Researcher: The target is LYR motif-containing protein 9, from Oomycota.

Target sequence: MESLRRESIALYRKIFRETRRLKPHERDYYRLFARGGFIGHSDEIDPARIKEIHERVLQDMEWILKKYTGKGLSSQ

Starting nanobody: QVQLQESGGGLVQPGGSLRLSCAASGFTFSDYDMYWVRQAPEKGLEWVSTIFSKKGLKYYKDSVKGRFTVSRDNAKNTLYLQMNSLKPEDAAQYYCAKLDSPSFLPIIEHASRGQGTQVTVSS

Here is the predicted structure of the unmutated complex.
């Protein structure tokens, strides 16, 4: 429970860090939805579901960064 | 089959109003976040507004906030966009859209869209 919350916060911070690489309109759009998604799913307690959500977010972020900047996620 | 059909576009003077509708079928409408996007000639697809399926959240592009209102009627499988105080820069083909799965980073280029409805604002 606590480690999943810590992982969610870390993922949220990574989204905000990585989206600095986008143009202002793209950055504002994806940051808005990242915040909305974390708020909207804040009551999720199933560890398998939380992990699935995190994996999809990382996949989408990889695609977005490759499309708009030519390179995917920074090294972890 | 997912089907989305937009309507309600037209020609309006600056400052005028239009209400767009989107009739949806082929999926459980109430389970999906719904999006309004638009495209002007020689421009890319632009996000306008989102209404979430959960918690009643509504998001707007900054330039339309306060002028546009998104809403949905789940009993009628219909999405709406009330557009007030229209400006020439709002002229575009408007589409309603959905993604195949929930996403915290919605990539609107991947969304299913209808044929669109044209909004023209004459100065």
């Amino acid at each position: 429970m606590e480690s999943l919350r810590r992982e969610s916060i870390a993922l949220y911070r990574k989204i905000f860090r990585e989206t600095r690489r986008l143009k202002p309109h793209e950055r504002d759009y994806y940051r808005l939805f990242a915040r909305g998604g974390f708020i909207g799913h804040s009551d999720e307690i199933d560890p398998a579901r939380i992990k699935e959500i995190h994996e999809r977010v990382l996949q989408d972020m990889e695609w977005i960064l490759k499309k708009y900047t030519g390179k995917g996620l920074s090294s972890q | 089959q997912v089907q989305l059909q937009e309507s309600g576009g037209g020609l309006v003077q600056p400052g005028g109003s239009l209400r767009l509708s989107c009739a949806a079928s082929g999926f459980t409408f109430s389970d999906y976040d719904m999006y309004w996007v638009r495209q002007a000639p020689e421009k890319g697809l632009e996000w306008v507004s989102t209404i979430f399926s959960k918690k009643g959240l509504k998001y707007y592009k900054d330039s339309v906030k306060g002028r546009f209102t998104v809403s949905r009627d789940n009993a009628k499988n219909t999405l709406y966009l009330q557009m007030n105080s229209l400006k020439p820069e709002d002229a575009a083909q408007y589409y309603c859209a959905k993604l195949d799965s929930p996403s915290f980073l919605p990539i609107i280029e991947h969304a299913s869209r209808g044929q669109g409805t044209q909004v023209t604002v004459s100065s």

Modeller: Every structure and outcome discussed here is a computed prediction rather than a measurement.

Researcher: How does the nanobody mutant Y35R/L57F bind compared with the starting design?

Modeller: It is predicted to bind far more weakly. Binder Y35, in CDR1, rests against target F33, while binder L57, in CDR2, only grazes target G36. The mutant cannot be placed reliably. A charged arginine may suit that hydrophobic spot poorly, though either mutation could be responsible.

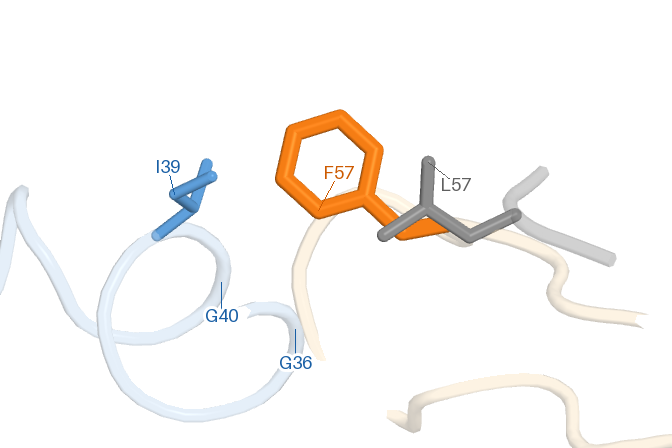
L57F beside target G36, I39 and G40, with the old side chain gray, the new one orange and target residues blue. In every panel, a dashed line is a polar contact in that particular model; only those that persist from model to model count as bonds in the text.

Researcher: What does Y59W/F104I do to binding strength?

Modeller: Predicted strength is essentially unaffected, so the starting design stays. In CDR2, W59 trades contact with target F33 for R35 and hydrogen-bonds to the target's L32 backbone. In CDR3, the smaller I104 keeps target G37, I53 and V57 but loses F38, H41 and a backbone hydrogen bond to A34. New contacts from binder D33 and F52 to target H41 may compensate.

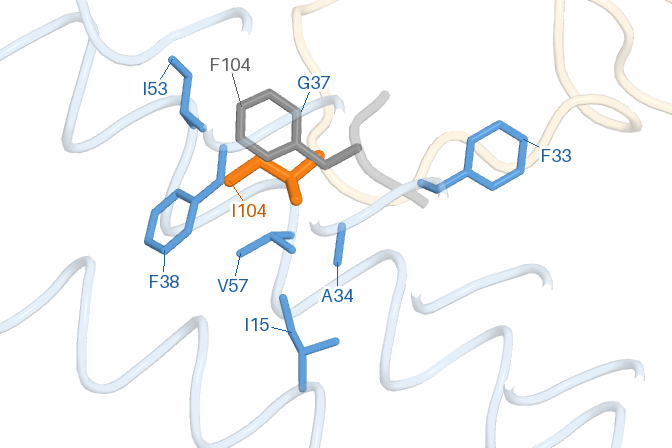
F104I among target A34, G37, F38, I53 and V57.

Researcher: How does L99D/L105F, both in CDR3, stack up?

Modeller: Far behind the start in predicted binding, with no dependable pose. Binder L99 has no steady contact, but L105 nestles among target Y30, V57, D60, M61 and I64. Phenylalanine may crowd that mostly hydrophobic site, or aspartate may unsettle the loop.

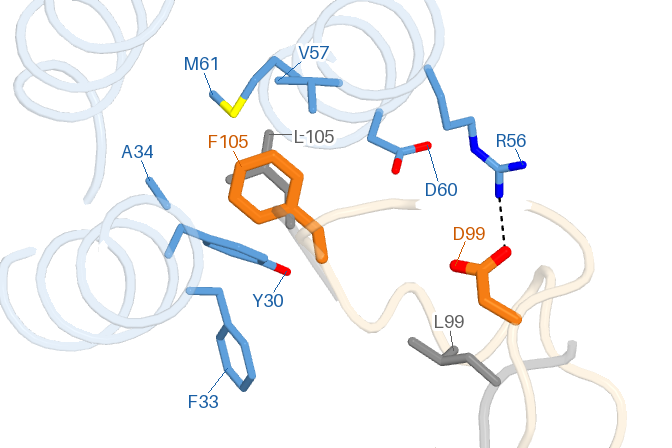
L99D/L105F with target Y30, R56, V57, D60 and M61.

Researcher: Does S103A/F104W bind more tightly than the start?

Modeller: Yes, it is predicted to, and it becomes the best design so far. Binder position 103 exchanges a hydrogen bond to target D60 for packing against R56. Binder W104 newly reaches target S8, Y12 and I15, retains the A34 backbone bond and adds a hydrogen bond to the G37 backbone. The larger ring, with its NH donor, plausibly fills the pocket better, although the two mutations are not tested separately.

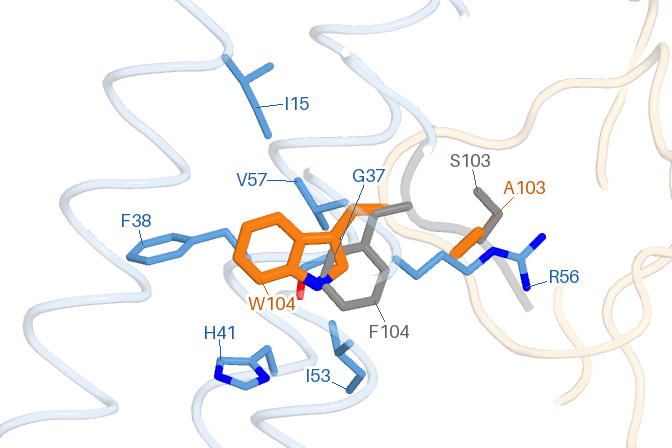
S103A/F104W with target I15, G37, F38, I53 and R56.

Researcher: Added to that design, does P102E/H110F tighten or loosen the modelled complex?

Modeller: It loosens it greatly. Both CDR3 positions keep their partners: 102 skims target R56, and 110 lies against target W63. Backbone hydrogen bonds from binder S101 to target R56 and binder W104 to target A34 disappear. Removing proline may relax the loop, but the contacts do not clearly explain so large a drop.

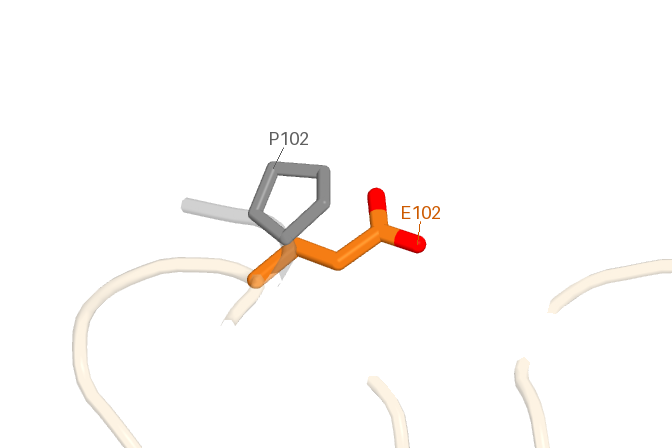
P102E, with no target residue near enough to draw.

Researcher: How does L99V/E109G bind compared with the best design so far?

Modeller: Much more weakly, according to the prediction. Binder E109 forms a salt bridge with target K67, which glycine cannot replace, and V99 loses a marginal contact with target R56. The missing charge pair and a floppier CDR3 are plausible causes.

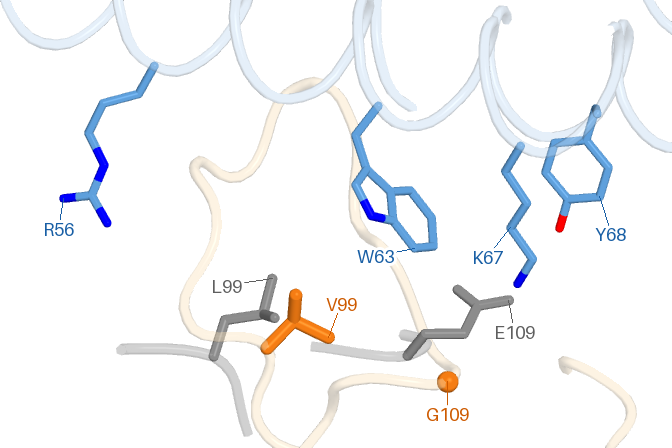
L99V/E109G with target R56, W63, K67 and Y68.

Researcher: What is the impact of W104K/H110Y?

Modeller: Predicted binding strength falls sharply, and no trustworthy pose emerges. Lysine would put a charge where binder W104 meets hydrophobic target residues such as I15, F38 and V57. That seems costlier than a tyrosine beside target W63, but neither change is isolated.

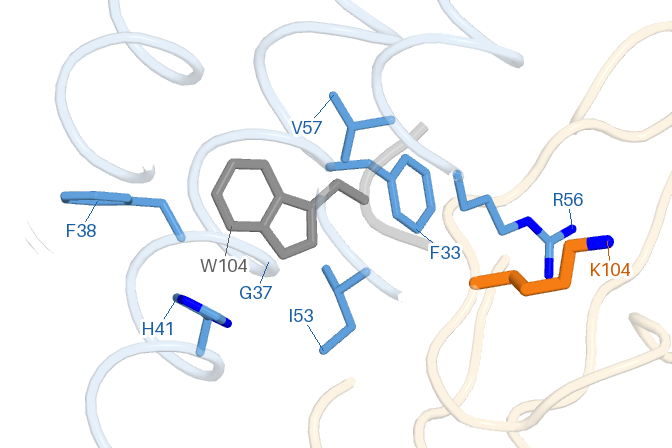
W104K laid onto the earlier design's pose, with target G37, F38, I53 and V57.

Researcher: Where does Y35F/E109D stand against the best design so far?

Modeller: Behind it in predicted binding. Binder F35 still contacts target F33 without the hydroxyl, but D109 loses the salt bridge to target K67. Aspartate keeps the charge yet may be too short to deliver it. A new salt bridge between binder K55 and target D43 apparently does not make up the difference.

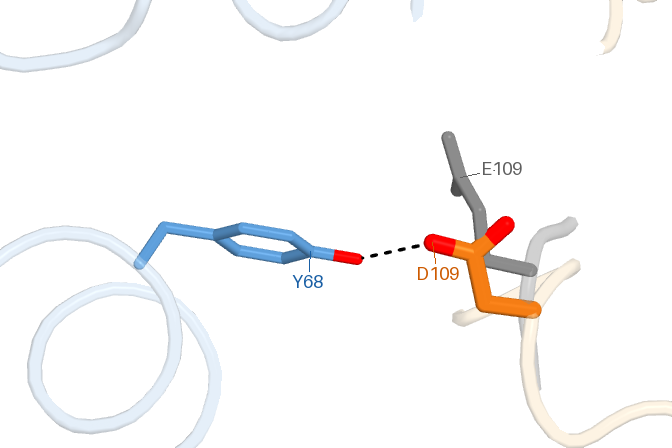
E109D near target Y68, with the old binder laid onto the new pose.

Researcher: Does S101T/I108L, in CDR3, bind more tightly?

Modeller: No, it is expected to bind less tightly. Binder T101 still hydrogen-bonds to target R56, but the backbone bond goes, as does binder A103's packing there. Threonine's branched side chain may shift the loop. Binder position 108 only brushes target Y29 either way.

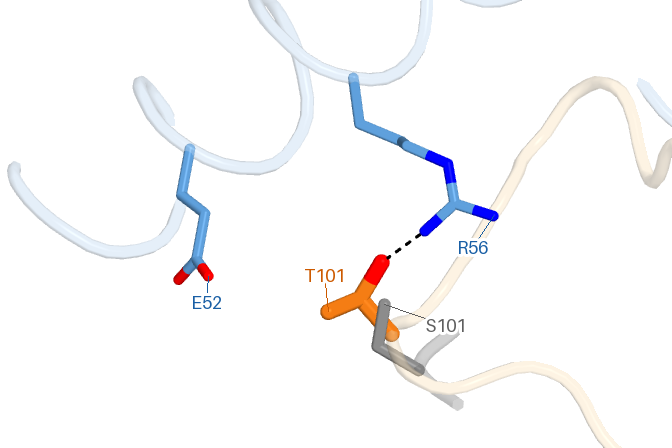
S101T beside target E52 and R56.

Researcher: Does W104F/I107L tighten or loosen the complex?

Modeller: It loosens the modelled complex severely, leaving the pose uncertain. Phenylalanine lacks tryptophan's reach and hydrogen-bond donor, while leucine reshapes the binder side chain that meets target D60, W63 and I64. The starting design docks with F104, so I107L may well contribute.

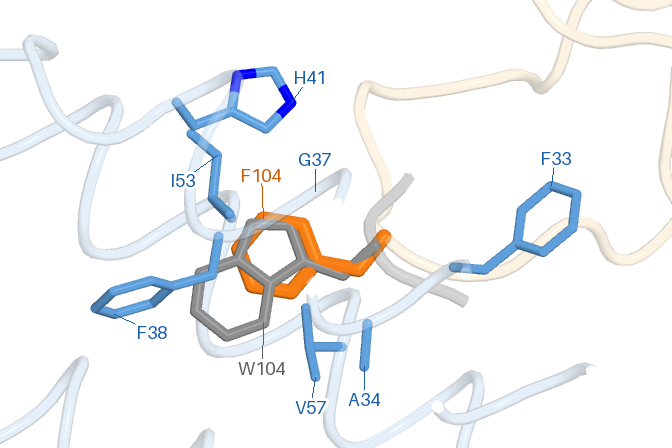
W104F among target G37, F38, H41, I53 and V57.

Researcher: How does S101Q/P102W compare on binding?

Modeller: It is predicted to bind about as well as the best design so far, and is not carried forward. Binder Q101 gives up the hydrogen bonds to target R56, and binder W104 loses its backbone bond to target A34. Binder W102, however, settles against target G37, H41 and I53, which may offset those losses. Proline at 102 therefore looks replaceable.

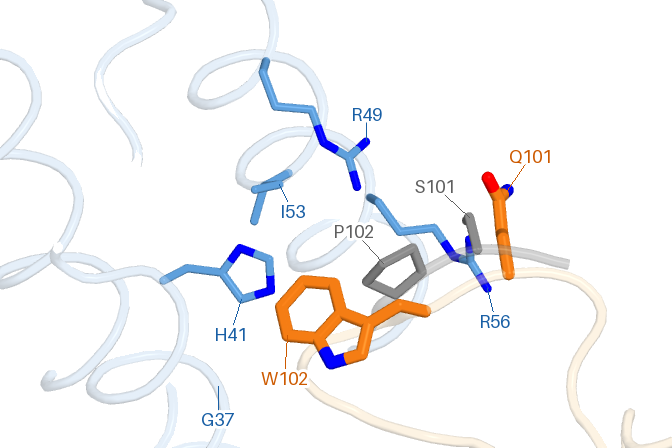
S101Q/P102W with target G37, H41, I53 and R56.

Researcher: What effect does F52M/A103Y have on binding strength?

Modeller: Predicted strength increases, making this the best design so far. Binder Y103 keeps contact with target R56, adds I53 and hydrogen-bonds to E52. In CDR2, M52 loses phenylalanine's contact with target F33. Tyrosine, offering both a ring and a polar tip, is the likelier source of the gain, but that is an inference.

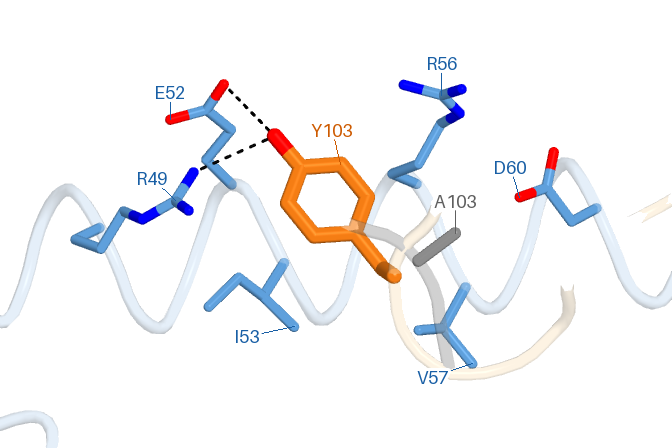
A103Y with target E52, I53, R56 and D60.

Researcher: How does Y103T/L105V stack up against that design?

Modeller: Far behind it in the prediction. Binder T103 hydrogen-bonds to target D60 but abandons E52, I53 and R56. Binder V105 keeps all of leucine's neighbours, though it may fill the space less snugly. Both mutations shrink side chains at the interface.

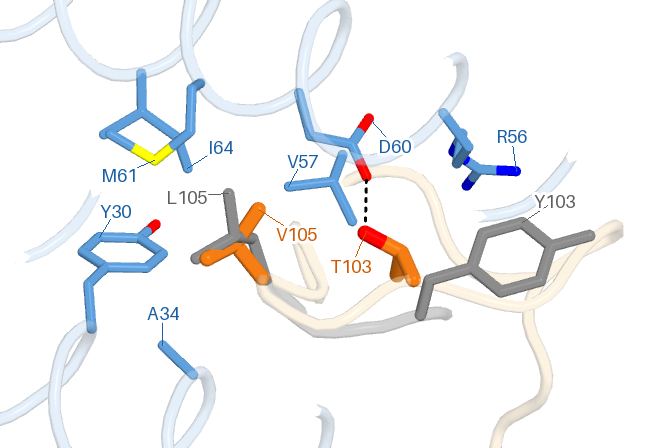
Y103T/L105V with target Y30, R56, V57, D60 and I64.

Researcher: Does Y103S/W104F bind more tightly than the best design so far?

Modeller: No, far less tightly in the model. This restores both starting residues. Binder S103 returns to target D60, losing tyrosine's contacts, and binder F104 misses target L11, Y12, I15, F38 and the G37 hydrogen bond. That supports the value of the two larger rings as a pair.

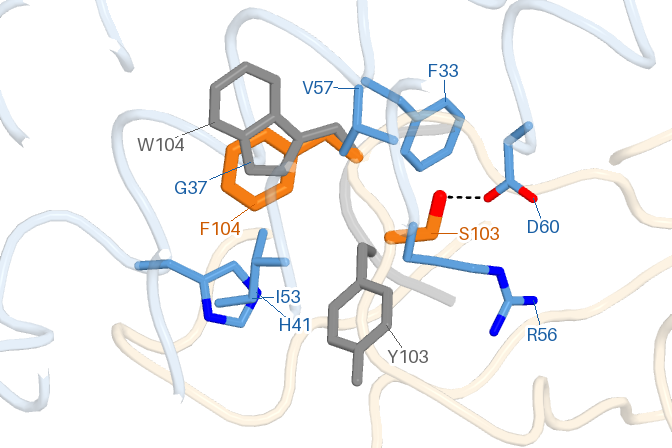
Y103S/W104F with target G37, H41, I53, R56 and D60.

Researcher: Does Y59M/L105N tighten or loosen the modelled complex?

Modeller: It loosens it greatly, and no reliable pose remains. Binder Y59 leans on target L32, and binder L105 sits among target I15, Y30, V57, M61 and I64. Burying asparagine's polar amide there is probably costly, and losing the ring at 59 may add to that.

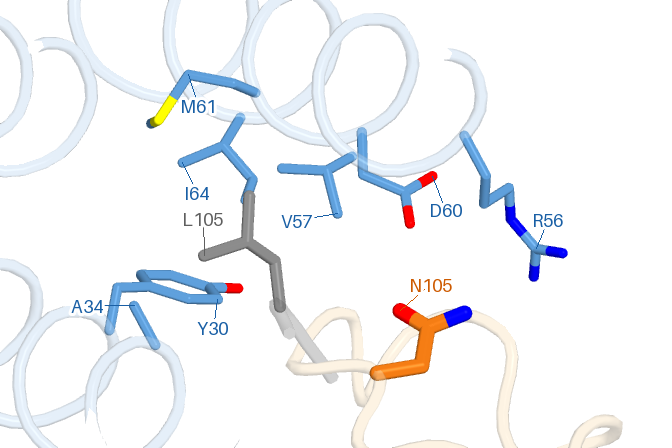
L105N laid onto the earlier design's pose, with target Y30, V57, M61 and I64.

Researcher: How does T50W/I107W bind relative to the best design so far?

Modeller: It is predicted to bind far more weakly, with no convincing placement. Binder T50, in CDR2, already touches target F33, and binder I107 fits against target D60, W63 and I64. One or both sites may lack room for tryptophan.

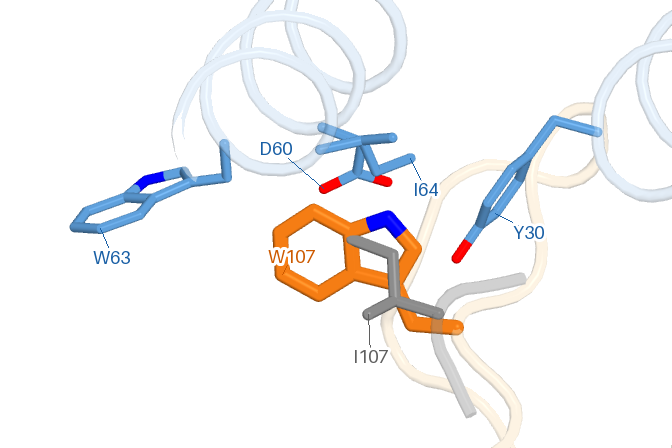
I107W with target Y30, D60, W63 and I64.

Researcher: What does Y103E/W104F do to binding strength?

Modeller: Computed strength drops steeply. Binder E103 forms a salt bridge with target R56 but also sits near the negatively charged D60. Binder F104 loses the deeper pocket contacts and the hydrogen bonds to target A34 and G37. The new charge pair seems unable to repay the lost packing and likely repulsion.

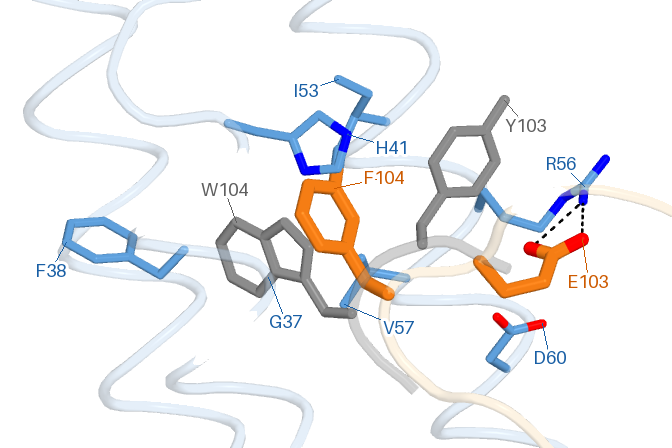
Y103E/W104F with target G37, I53, R56, V57 and D60.

Researcher: Which design is best overall?

Modeller: The one carrying F52M/S103Y/F104W relative to the start, which it far surpasses in predicted binding.

Final sequence: QVQLQESGGGLVQPGGSLRLSCAASGFTFSDYDMYWVRQAPEKGLEWVSTIMSKKGLKYYKDSVKGRFTVSRDNAKNTLYLQMNSLKPEDAAQYYCAKLDSPYWLPIIEHASRGQGTQVTVSS

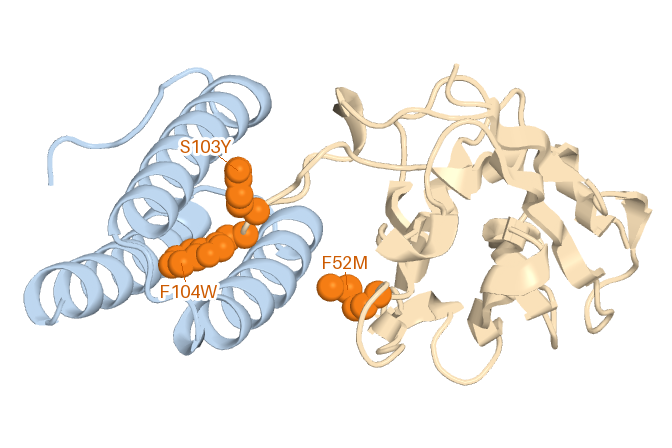
The final complex, with the target pale blue, the binder pale orange and the F52M/S103Y/F104W side chains as orange spheres.

Researcher: What does this target want from a binder?

Modeller: The predictions favor a CDR3 that packs closely against the target's helices. That means tryptophan at binder 104 reaching target L11, Y12 and I15, tyrosine at 103 spanning target E52, I53 and R56, and medium aliphatic side chains at 105 and 107 around target I64. Glutamate at binder 109 reaches target K67 and Y68, while binder Y35, W47, T50 and P106 cover target F33.

The mutations come in pairs, so individual preferences remain inferences. Still, the predictions argue against shrinking binder Y103 or W104, putting charged or small polar side chains at 104 or 105, introducing a charge at 35, shortening 109, or forcing large rings into 50, 105 or 107.